Our target is a bacterial carrier domain-containing protein, with this sequence: MLEQIIKNYLVNTKGKDPALFEDPTLQVSALGLDSLDMVEMLFEIEDRCGFQLPDPTRYPQMSFRDMLADIEAAIREHNNGELPELSLEENK

We start from this antibody Fv, numbered sequentially along each chain: VH: EVQLVESGGGLIQPGGSLRLSCAASGFTLSDNYMSWVRQAPGKGLEWVSVIIYPSLSLYADSVKGRFTISRDNSKNTLYLQMNSLRAEDTAVYYCARNVLPGRPLVWGQGTTVTVSS VL: DIQLTQSPSFLSASVGDRVTITCRASQGNSKFLAWYQQKPGKAPKLLIYAADNLESGVPSRFSGSGSGTEFTLTISSLQPEDFATYYCLHFSPLLTFGLGTKVEIK

Predicted structure:
């Protein structure tokens, strides 16, 4: 769900090869994203969850899996340990 | 009530420096994307800068290297430090809160900066 | 960067007319498109957010529509107080503004 939102953004908007995500050790740095790309990526999730996510500047030093876990932890912290169902559609 | 109040504008000579302030009330400034937007006399709106995180601020090319956006969370105040001012920086400067997507921006009343000899 | 192209840049209309203003985005997302009204000497006022949502307290004669790269602001029956400049705005997370449309009442 969260992972799907991020993958869809990276593939459809940033043109990344879907095969990259078959590697369980994928590093965020291997995605070739600059700081603005990272903020734009998080903005898609923020739109769906309704609050600002933590500073992404440390994520290039993480694996993709660890980044996802960190984002999920931030969402749970805001929602009292709950991970809300995130839609692929826009919030209004 | 949510409010943004800009101050610190004035008349300054080219090459001078000026610091704008934006006092926020009714919300926590650090929980929001905060922007400066300007409008030159008789012209449209132009984005100037945004602070997204303490470690991440972005600038329009026309001001990059000359302007610095910052905030003081203890005073709930946003700043724009403007150095090496030019005549084309003459404008009304607004601070704006961009609440997360799908929410309206909140604007201040603006503060006027005039750069002339 | 997203480019926003507003048209027309200027229009003149009579009270009671239906007015349509167009904003074309080079790319972007309808959920991040908004319309603002600005009167001389005042800060911009939000009319429409997320392409088609009317802001609270804004008269119902204002409406927004559009998707993809084409968006419109419509004033169904122009009133004397609608003399203003109108801007489209896109946020993701940088703010991009159209150049504005100045509406004058005949």
């Amino acid at each position: 769900m969260l992972e799907q939102i991020i993958k869809n953004y990276l593939v459809n908007t940033k043109g990344k090869d879907p095969a990259l995500f078959e590697d369980p050790t994928l590093q965020v740095s291997a995605l070739g994203l600059d700081s603005l790309d990272m903020v734009e990526m998080l903005f898609e999730i923020e739109d769906r969850c309704g609050f600002q996510l933590p500073d992404p500047t440390r994520y290039p030093q993480m694996s993709f899996r660890d980044m996802l876990a960190d984002i999920e932890a931030a969402i749970r912290e805001h929602n009292n340990g709950e991970l809300p169902e995130l839609s692929l559609e826009e919030n209004k | 009530e949510v409010q943004l109040v800009e101050s610190g504008g004035g008349l300054i000579q080219p090459g001078g420096s000026l610091r704008l302030s934006c006092a926020a009330s009714g919300f926590t400034l650090s929980d929001n994307y905060m922007s400066w937007v300007r409008q030159a006399p008789g012209k449209g709106l132009e984005w100037v800068s945004v602070i997204i995180y303490p470690s991440l601020s972005l600038y329009a090319d026309s001001v990059k290297g000359r302007f610095t956006i910052s905030r003081d969370n203890s005073k709930n105040t946003l700043y724009l430090q403007m150095n090496s001012l030019r005549a084309e920086d003459t404008a009304v400067y607004y601070c704006a809160r961009n609440v997360l997507p799908g929410r309206p921006l909140v604007w201040g009343q603006g503060t006027t900066v005039t750069v002339s000899s | 960067d997203i480019q926003l192209t507003q048209s027309p840049s200027f229009l003149s209309a009579s009270v009671g007319d239906r007015v349509t203003i167009t904003c074309r985005a080079s790319q972007g997302n309808s959920k991040f498109l908004a319309w603002y009204q600005q009167k001389p000497g005042k800060a911009p006022k939000l009319l429409i957010y997320a392409a088609d949502n009317l802001e609270s307290g804004v008269p119902s004669r204002f409406s927004g529509s559009g998707s993809g790269t084409e968006f419109t602001l419509t004033i169904s029956s122009l009133q004397p107080e609608d003399f203003a400049t109108y801007y489209c705005l896109h946020f993701s997370p940088l703010l991009t503004f159209g150049l504005g449309t100045k509406v004058e009442i005949k």

Every structure and outcome here comes from a computer prediction, and none has been confirmed by experiment.

Trial 1 is heavy-chain Y33L, in CDR-H1. The tyrosine rests against target F43 and Q52 and forms a hydrogen bond with target E46. Predicted binding stays about the same. Leucine keeps only the F43 contact, and neighboring contacts shift, some gained and some lost. The hydrogen bond seems dispensable here, or else the shifts make up for it. Only an improvement is carried forward, so the starting sequence remains our working design.

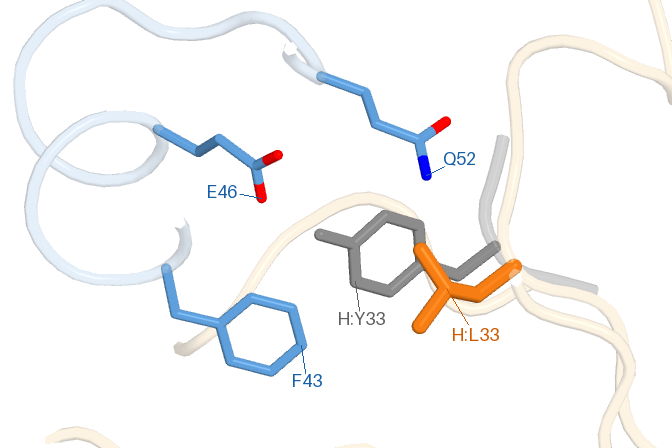
Heavy-chain Y33L beside target F43, E46 and Q52, with the old side chain gray, the new one orange and target residues blue. Each close-up shows one of several predicted models, with close polar atoms joined by dashes; some don't hold up in repeat predictions, and the text doesn't count them.

Trial 2 takes us to CDR-H2 with heavy-chain L56K, where the leucine lies against V39 on a target helix. This mutation is predicted to impair binding. The lysine cannot be placed reliably, so we have no contacts to interpret, although a charge may be unwelcome beside a hydrophobic valine. We keep leucine.

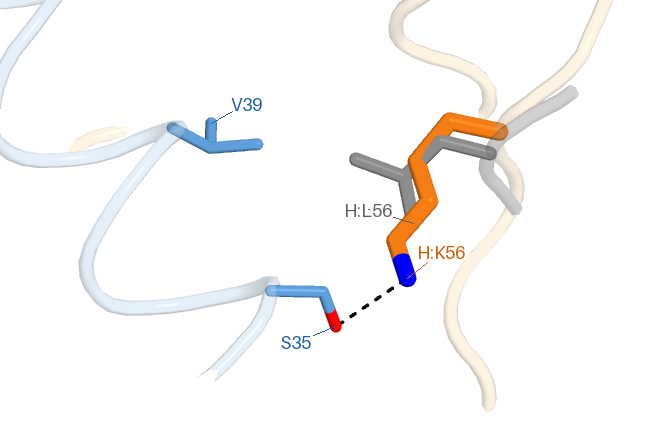
Heavy-chain L56K, with target S35 and V39.

In trial 3 we look at light-chain P93W, in CDR-L3. The proline touches target V39, E40 and F43. The modelled interface comes out neither better nor worse. Tryptophan holds on to V39 and F43 and trades E40 for target L36, but light-chain L94 loses its own contact with L36. The large ring appears mostly to redistribute the packing, and proline stays.

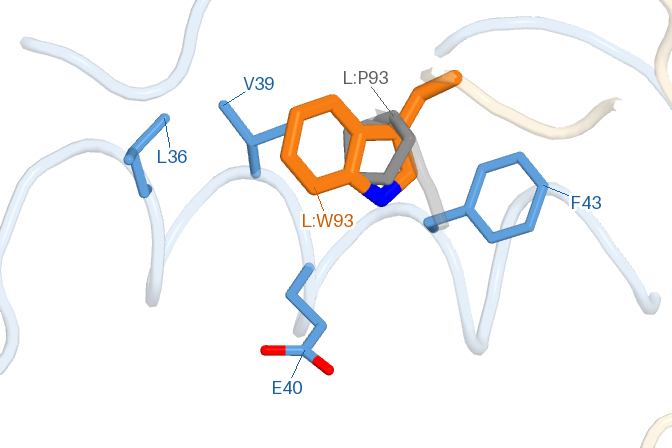
Light-chain P93W among target L36, V39, E40 and F43.

Trial 4, heavy-chain L56P, returns to the leucine beside target V39. The variant is predicted to bind more weakly and is set aside. Again, the position of the new residue is uncertain. Proline restricts the backbone and has no amide hydrogen, so it might disturb the loop, but that is an inference from chemistry alone.

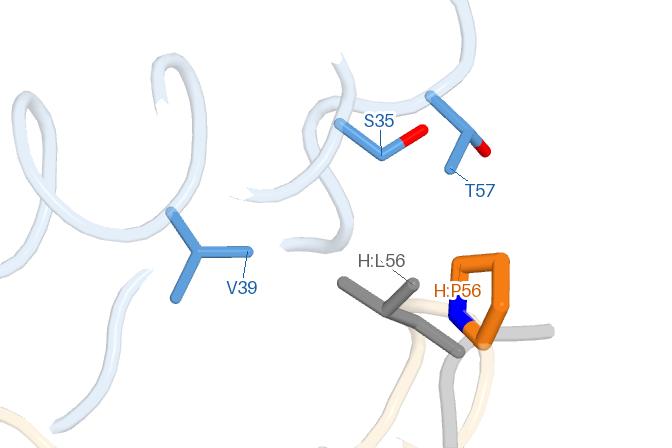
Heavy-chain L56P laid onto the earlier design's pose, with target S35, V39 and T57.

Trial 5 is light-chain K31R, in CDR-L1. The lysine forms a salt bridge with target D47 and touches target E90, while sitting near the positive charge of target R48. Here the modelled interface improves. Arginine preserves the salt bridge, touches target N91 in place of E90, and no longer comes close to R48. Its longer side chain may serve the aspartate with less repulsion. K31R enters the working design.

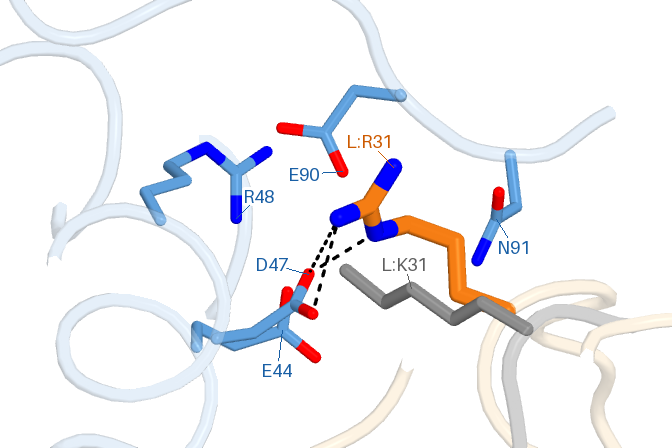
Light-chain K31R, with target E44, D47, R48, E90 and N91.

Now consider trial 6, heavy-chain Y53N. This CDR-H2 tyrosine touches target V39, spreads across the target loop at Q52, P54, D55 and P56, and hydrogen-bonds to the backbone of target L53. The mutation is computed to be unfavorable. Asparagine reaches only D55, where it makes a hydrogen bond. That new bond probably cannot replace the broad surface that the ring covers, so we retain tyrosine.

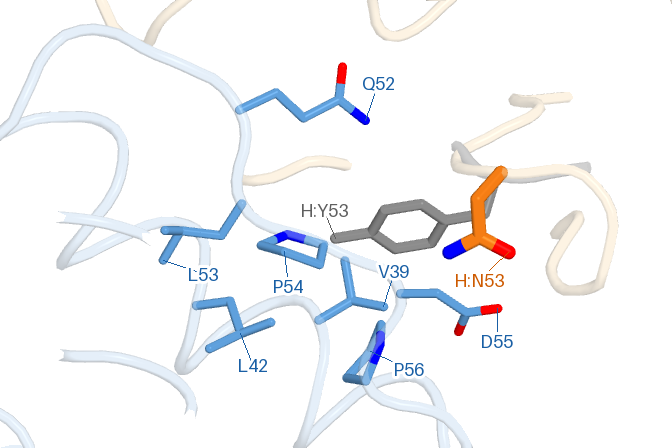
Heavy-chain Y53N, with target V39, L42 and the loop from Q52 to P56.

Trial 7, heavy-chain G102S, puts a side chain on a CDR-H3 residue that has no consistent contact with the target. Predicted binding is essentially unchanged. Serine does form a hydrogen bond with target D47, but a bond at a protein surface may just replace one to water. Glycine remains.

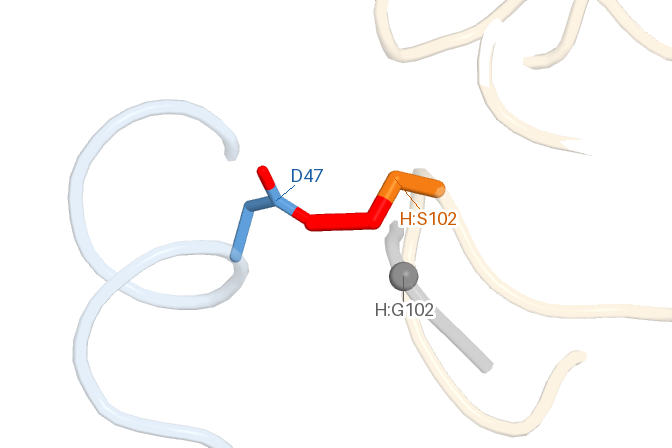
Heavy-chain G102S near target D47, with the old binder laid onto the new pose.

For trial 8 we have light-chain S30Y. The serine, in CDR-L1, meets N91 near the end of the target chain. The prediction shows no real difference. Tyrosine extends over target E90, N91 and K92, and light-chain D52 gains a salt bridge with K92, while light-chain R31 loses target N91 and heavy-chain L100 loses target G50. Perhaps these cancel, or perhaps the tail is too mobile to reward extra contact. We stay with serine.

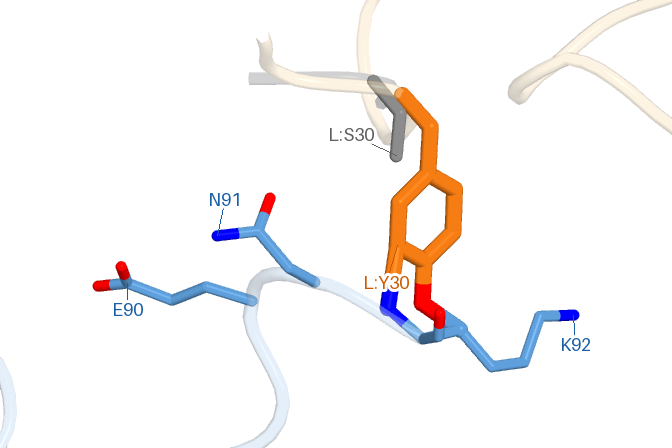
Light-chain S30Y alongside target E90, N91 and K92.

Trial 9, light-chain F91Y, adds a hydroxyl to a CDR-L3 ring that sits against target F43. The effect is computed to be neutral. Tyrosine only grazes F43, and the hydroxyl finds no partner on the target, so it seems to have little to offer. The working design keeps phenylalanine.

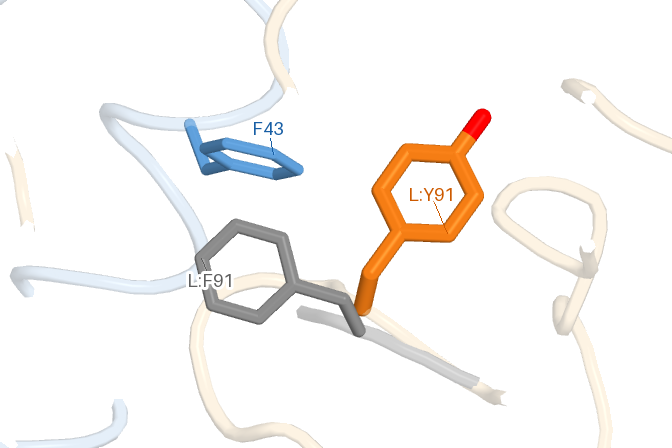
Light-chain F91Y and target F43.

Next door, trial 10 is light-chain S92T, where the serine just brushes target E40 and F43. The modelled interface holds level. Threonine makes fuller contact with F43, but light-chain N29 loses its hydrogen bond to target E44. The gain and loss may balance, and the mutation is not carried forward.

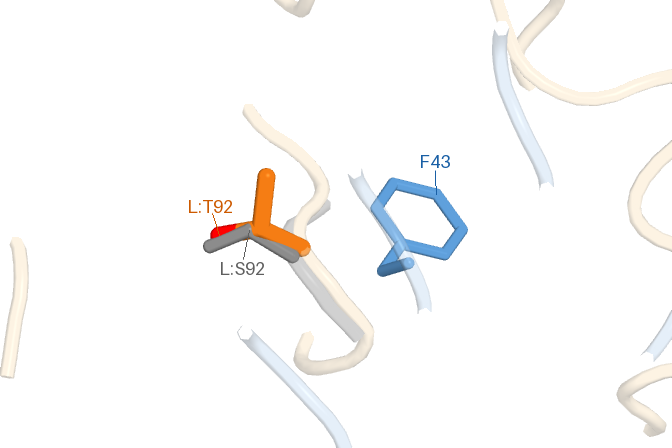
Light-chain S92T next to target F43.

Trial 11 brings us back to CDR-H1 with heavy-chain N32G. The asparagine makes only glancing contact with target Q52. This mutation is predicted to strengthen binding. With glycine there, a backbone hydrogen bond forms to Q52, although heavy-chain L100 loses contact with target F43 and E46. Glycine allows backbone shapes that other residues disfavor, which may let the loop settle toward Q52. N32G joins the working design.

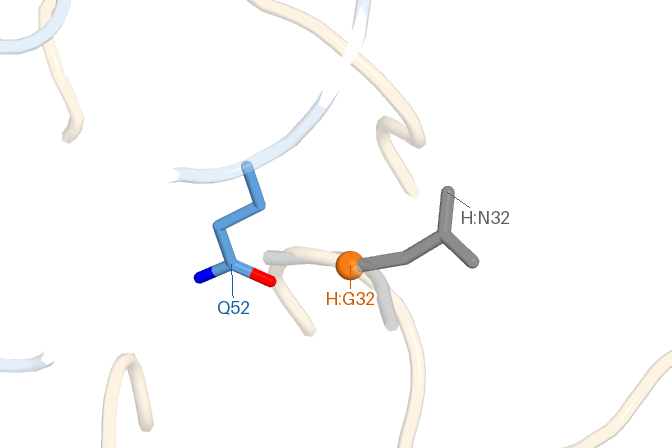
Heavy-chain N32G beside target Q52.

In trial 12 the mutation is heavy-chain L56I. By now this leucine only skims target S35 and V39. Predicted binding hardly moves. Isoleucine contacts target V39, P56 and T57, while heavy-chain I52 loses its backbone hydrogen bond to target Q52. Taken with lysine and proline, this suggests that the position suits a hydrophobic residue with an ordinary backbone. Leucine stays.

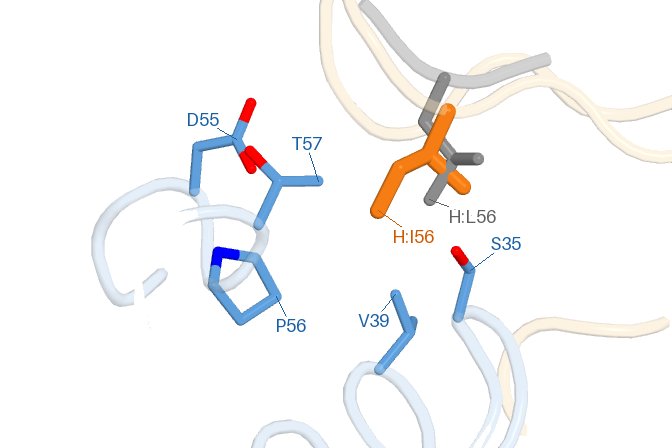
Heavy-chain L56I, with target S35, V39, D55, P56 and T57.

Trial 13 is heavy-chain P101I, in CDR-H3, where the proline nestles against F43 and E46 on the target helix. The modelled interface deteriorates. Isoleucine leaves those residues and touches target G50 instead. Proline's compact ring probably shapes the loop to fit the helix, and we keep it.

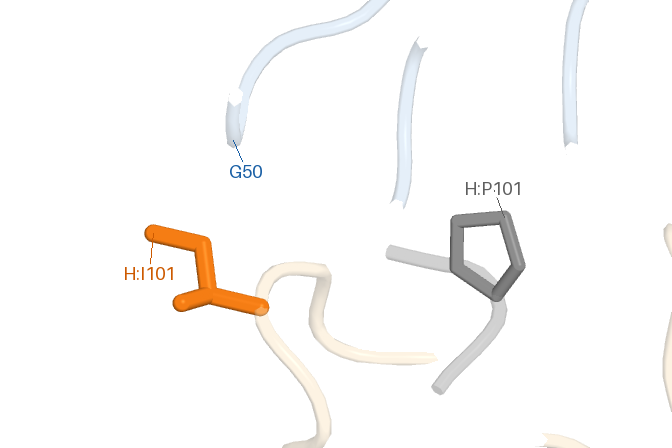
Heavy-chain P101I near target G50, with the old binder laid onto the new pose.

Trial 14, heavy-chain Y33R, revisits the tyrosine that touches target F43 and Q52 and hydrogen-bonds to target E46. The variant is predicted to bind about as well as the working design. Arginine keeps the packing and forms a salt bridge with E46, but heavy-chain G32 and I52 lose their backbone hydrogen bonds to Q52, among other shifts. Those losses may offset the charge pairing, and tyrosine remains.

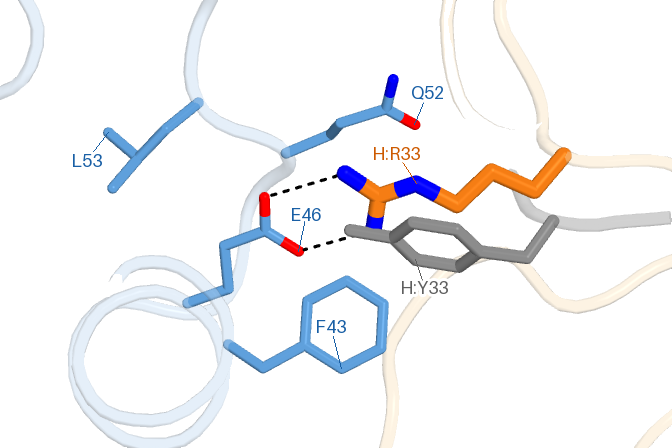
Heavy-chain Y33R, with target F43, E46, Q52 and L53.

Trial 15 is light-chain S92D, at the serine that lightly touches target E40 and F43. The mutation is predicted to weaken binding. Aspartate places a negative charge close to E40. Since uncharged threonine is tolerated here, repulsion is the likely reason, and we hold on to serine.

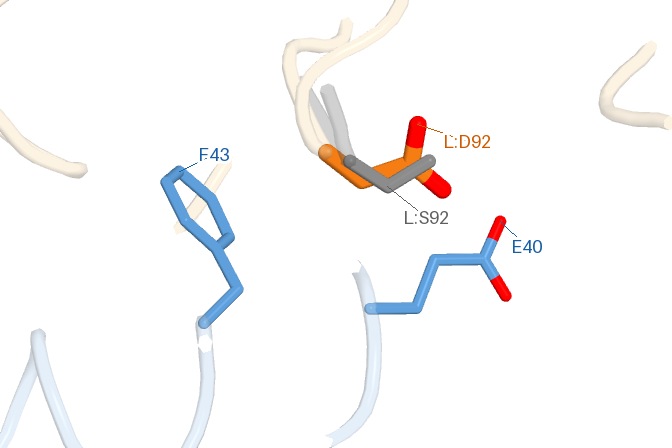
Light-chain S92D beside target E40 and F43.

Trial 16 is light-chain S30W. At this point the serine makes only faint contact with target K92. There is no appreciable change in predicted binding. Tryptophan lies against target N91 and K92, while light-chain R31 gains a hydrogen bond to the backbone of target E89 but also nears the like charge of target R48. As with tyrosine, covering the tail seems to bring no net benefit, so serine stays.

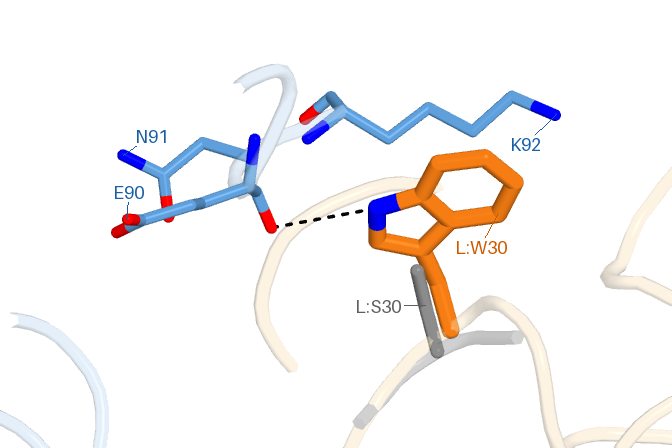
Light-chain S30W, with target E90, N91 and K92.

In trial 17 we turn to heavy-chain L58F, in CDR-H2, where the leucine contacts target L36. This variant is predicted to bind more tightly. Phenylalanine keeps L36 and also reaches target S35 and V39, with no contacts lost elsewhere. The broader ring probably covers more of this largely hydrophobic stretch of helix. L58F goes into the working design.

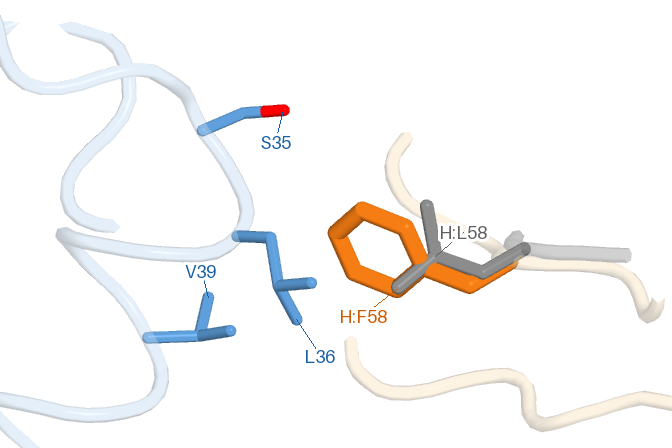
Heavy-chain L58F, with target S35, L36 and V39.

Trial 18, light-chain L94I, changes a CDR-L3 leucine that also rests on target L36. The computed outcome is a tie. Isoleucine scarcely reaches L36, but light-chain P93 picks up that contact, which may compensate. Heavy-chain P101 also loses touch with target D47. We keep leucine.

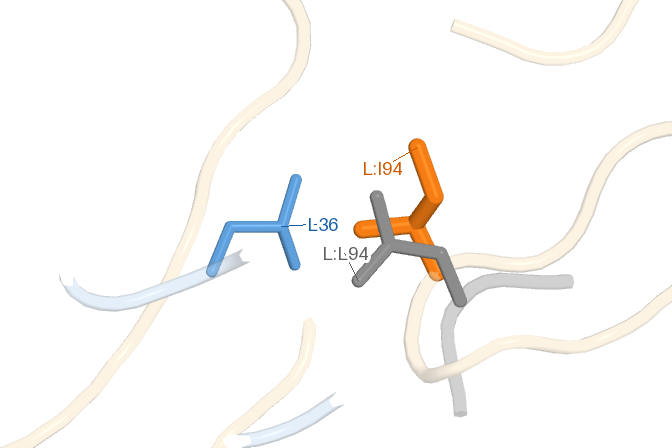
Light-chain L94I and target L36.

The best design, then, carries light-chain K31R + heavy-chain N32G + heavy-chain L58F. It is predicted to bind far more tightly than the starting antibody, though confidence in its modelled interface is moderate.

Here is its sequence: VH: EVQLVESGGGLIQPGGSLRLSCAASGFTLSDGYMSWVRQAPGKGLEWVSVIIYPSLSFYADSVKGRFTISRDNSKNTLYLQMNSLRAEDTAVYYCARNVLPGRPLVWGQGTTVTVSS VL: DIQLTQSPSFLSASVGDRVTITCRASQGNSRFLAWYQQKPGKAPKLLIYAADNLESGVPSRFSGSGSGTEFTLTISSLQPEDFATYYCLHFSPLLTFGLGTKVEIK

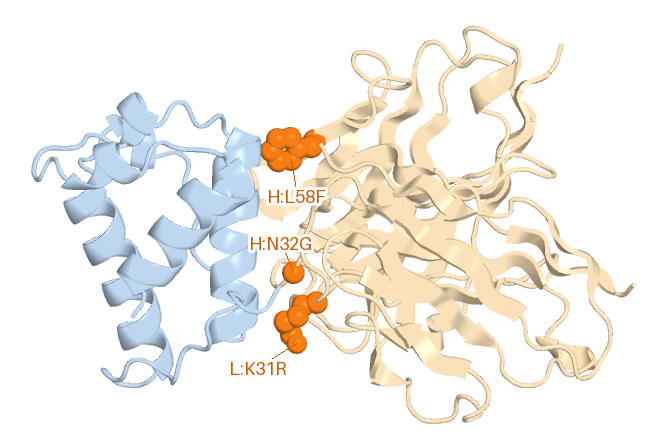
The whole final complex, with the target pale blue, the binder pale orange and the side chains that differ from the start as orange spheres.

So what does this target want from a binder? The predictions favor hydrophobic cover over the helical face formed by target L36, V39 and F43. An aromatic ring at heavy-chain 58 suits the L36 end, with heavy-chain I52 and light-chain L94 nearby. Around target F43 sit heavy-chain Y33 and P101 and light-chain F32, F91 and P93. Heavy-chain 101 prefers proline to isoleucine, whereas heavy-chain 33 tolerates both leucine and arginine.

Along the target loop from Q52 to P56, the predictions favor the broad ring of tyrosine at heavy-chain 53, and glycine at heavy-chain 32 with its backbone hydrogen bond to Q52. Opposite target D47, they favor arginine over lysine at light-chain 31.

They argue against a negative charge at light-chain 92 beside target E40, against shrinking heavy-chain 53 to a small polar residue, and against lysine or proline at heavy-chain 56. Large rings facing the target's tail bring no predicted gain, and a new hydrogen bond or salt bridge need not bring one either. Whenever a mutation adds a contact, check what its neighbors give up.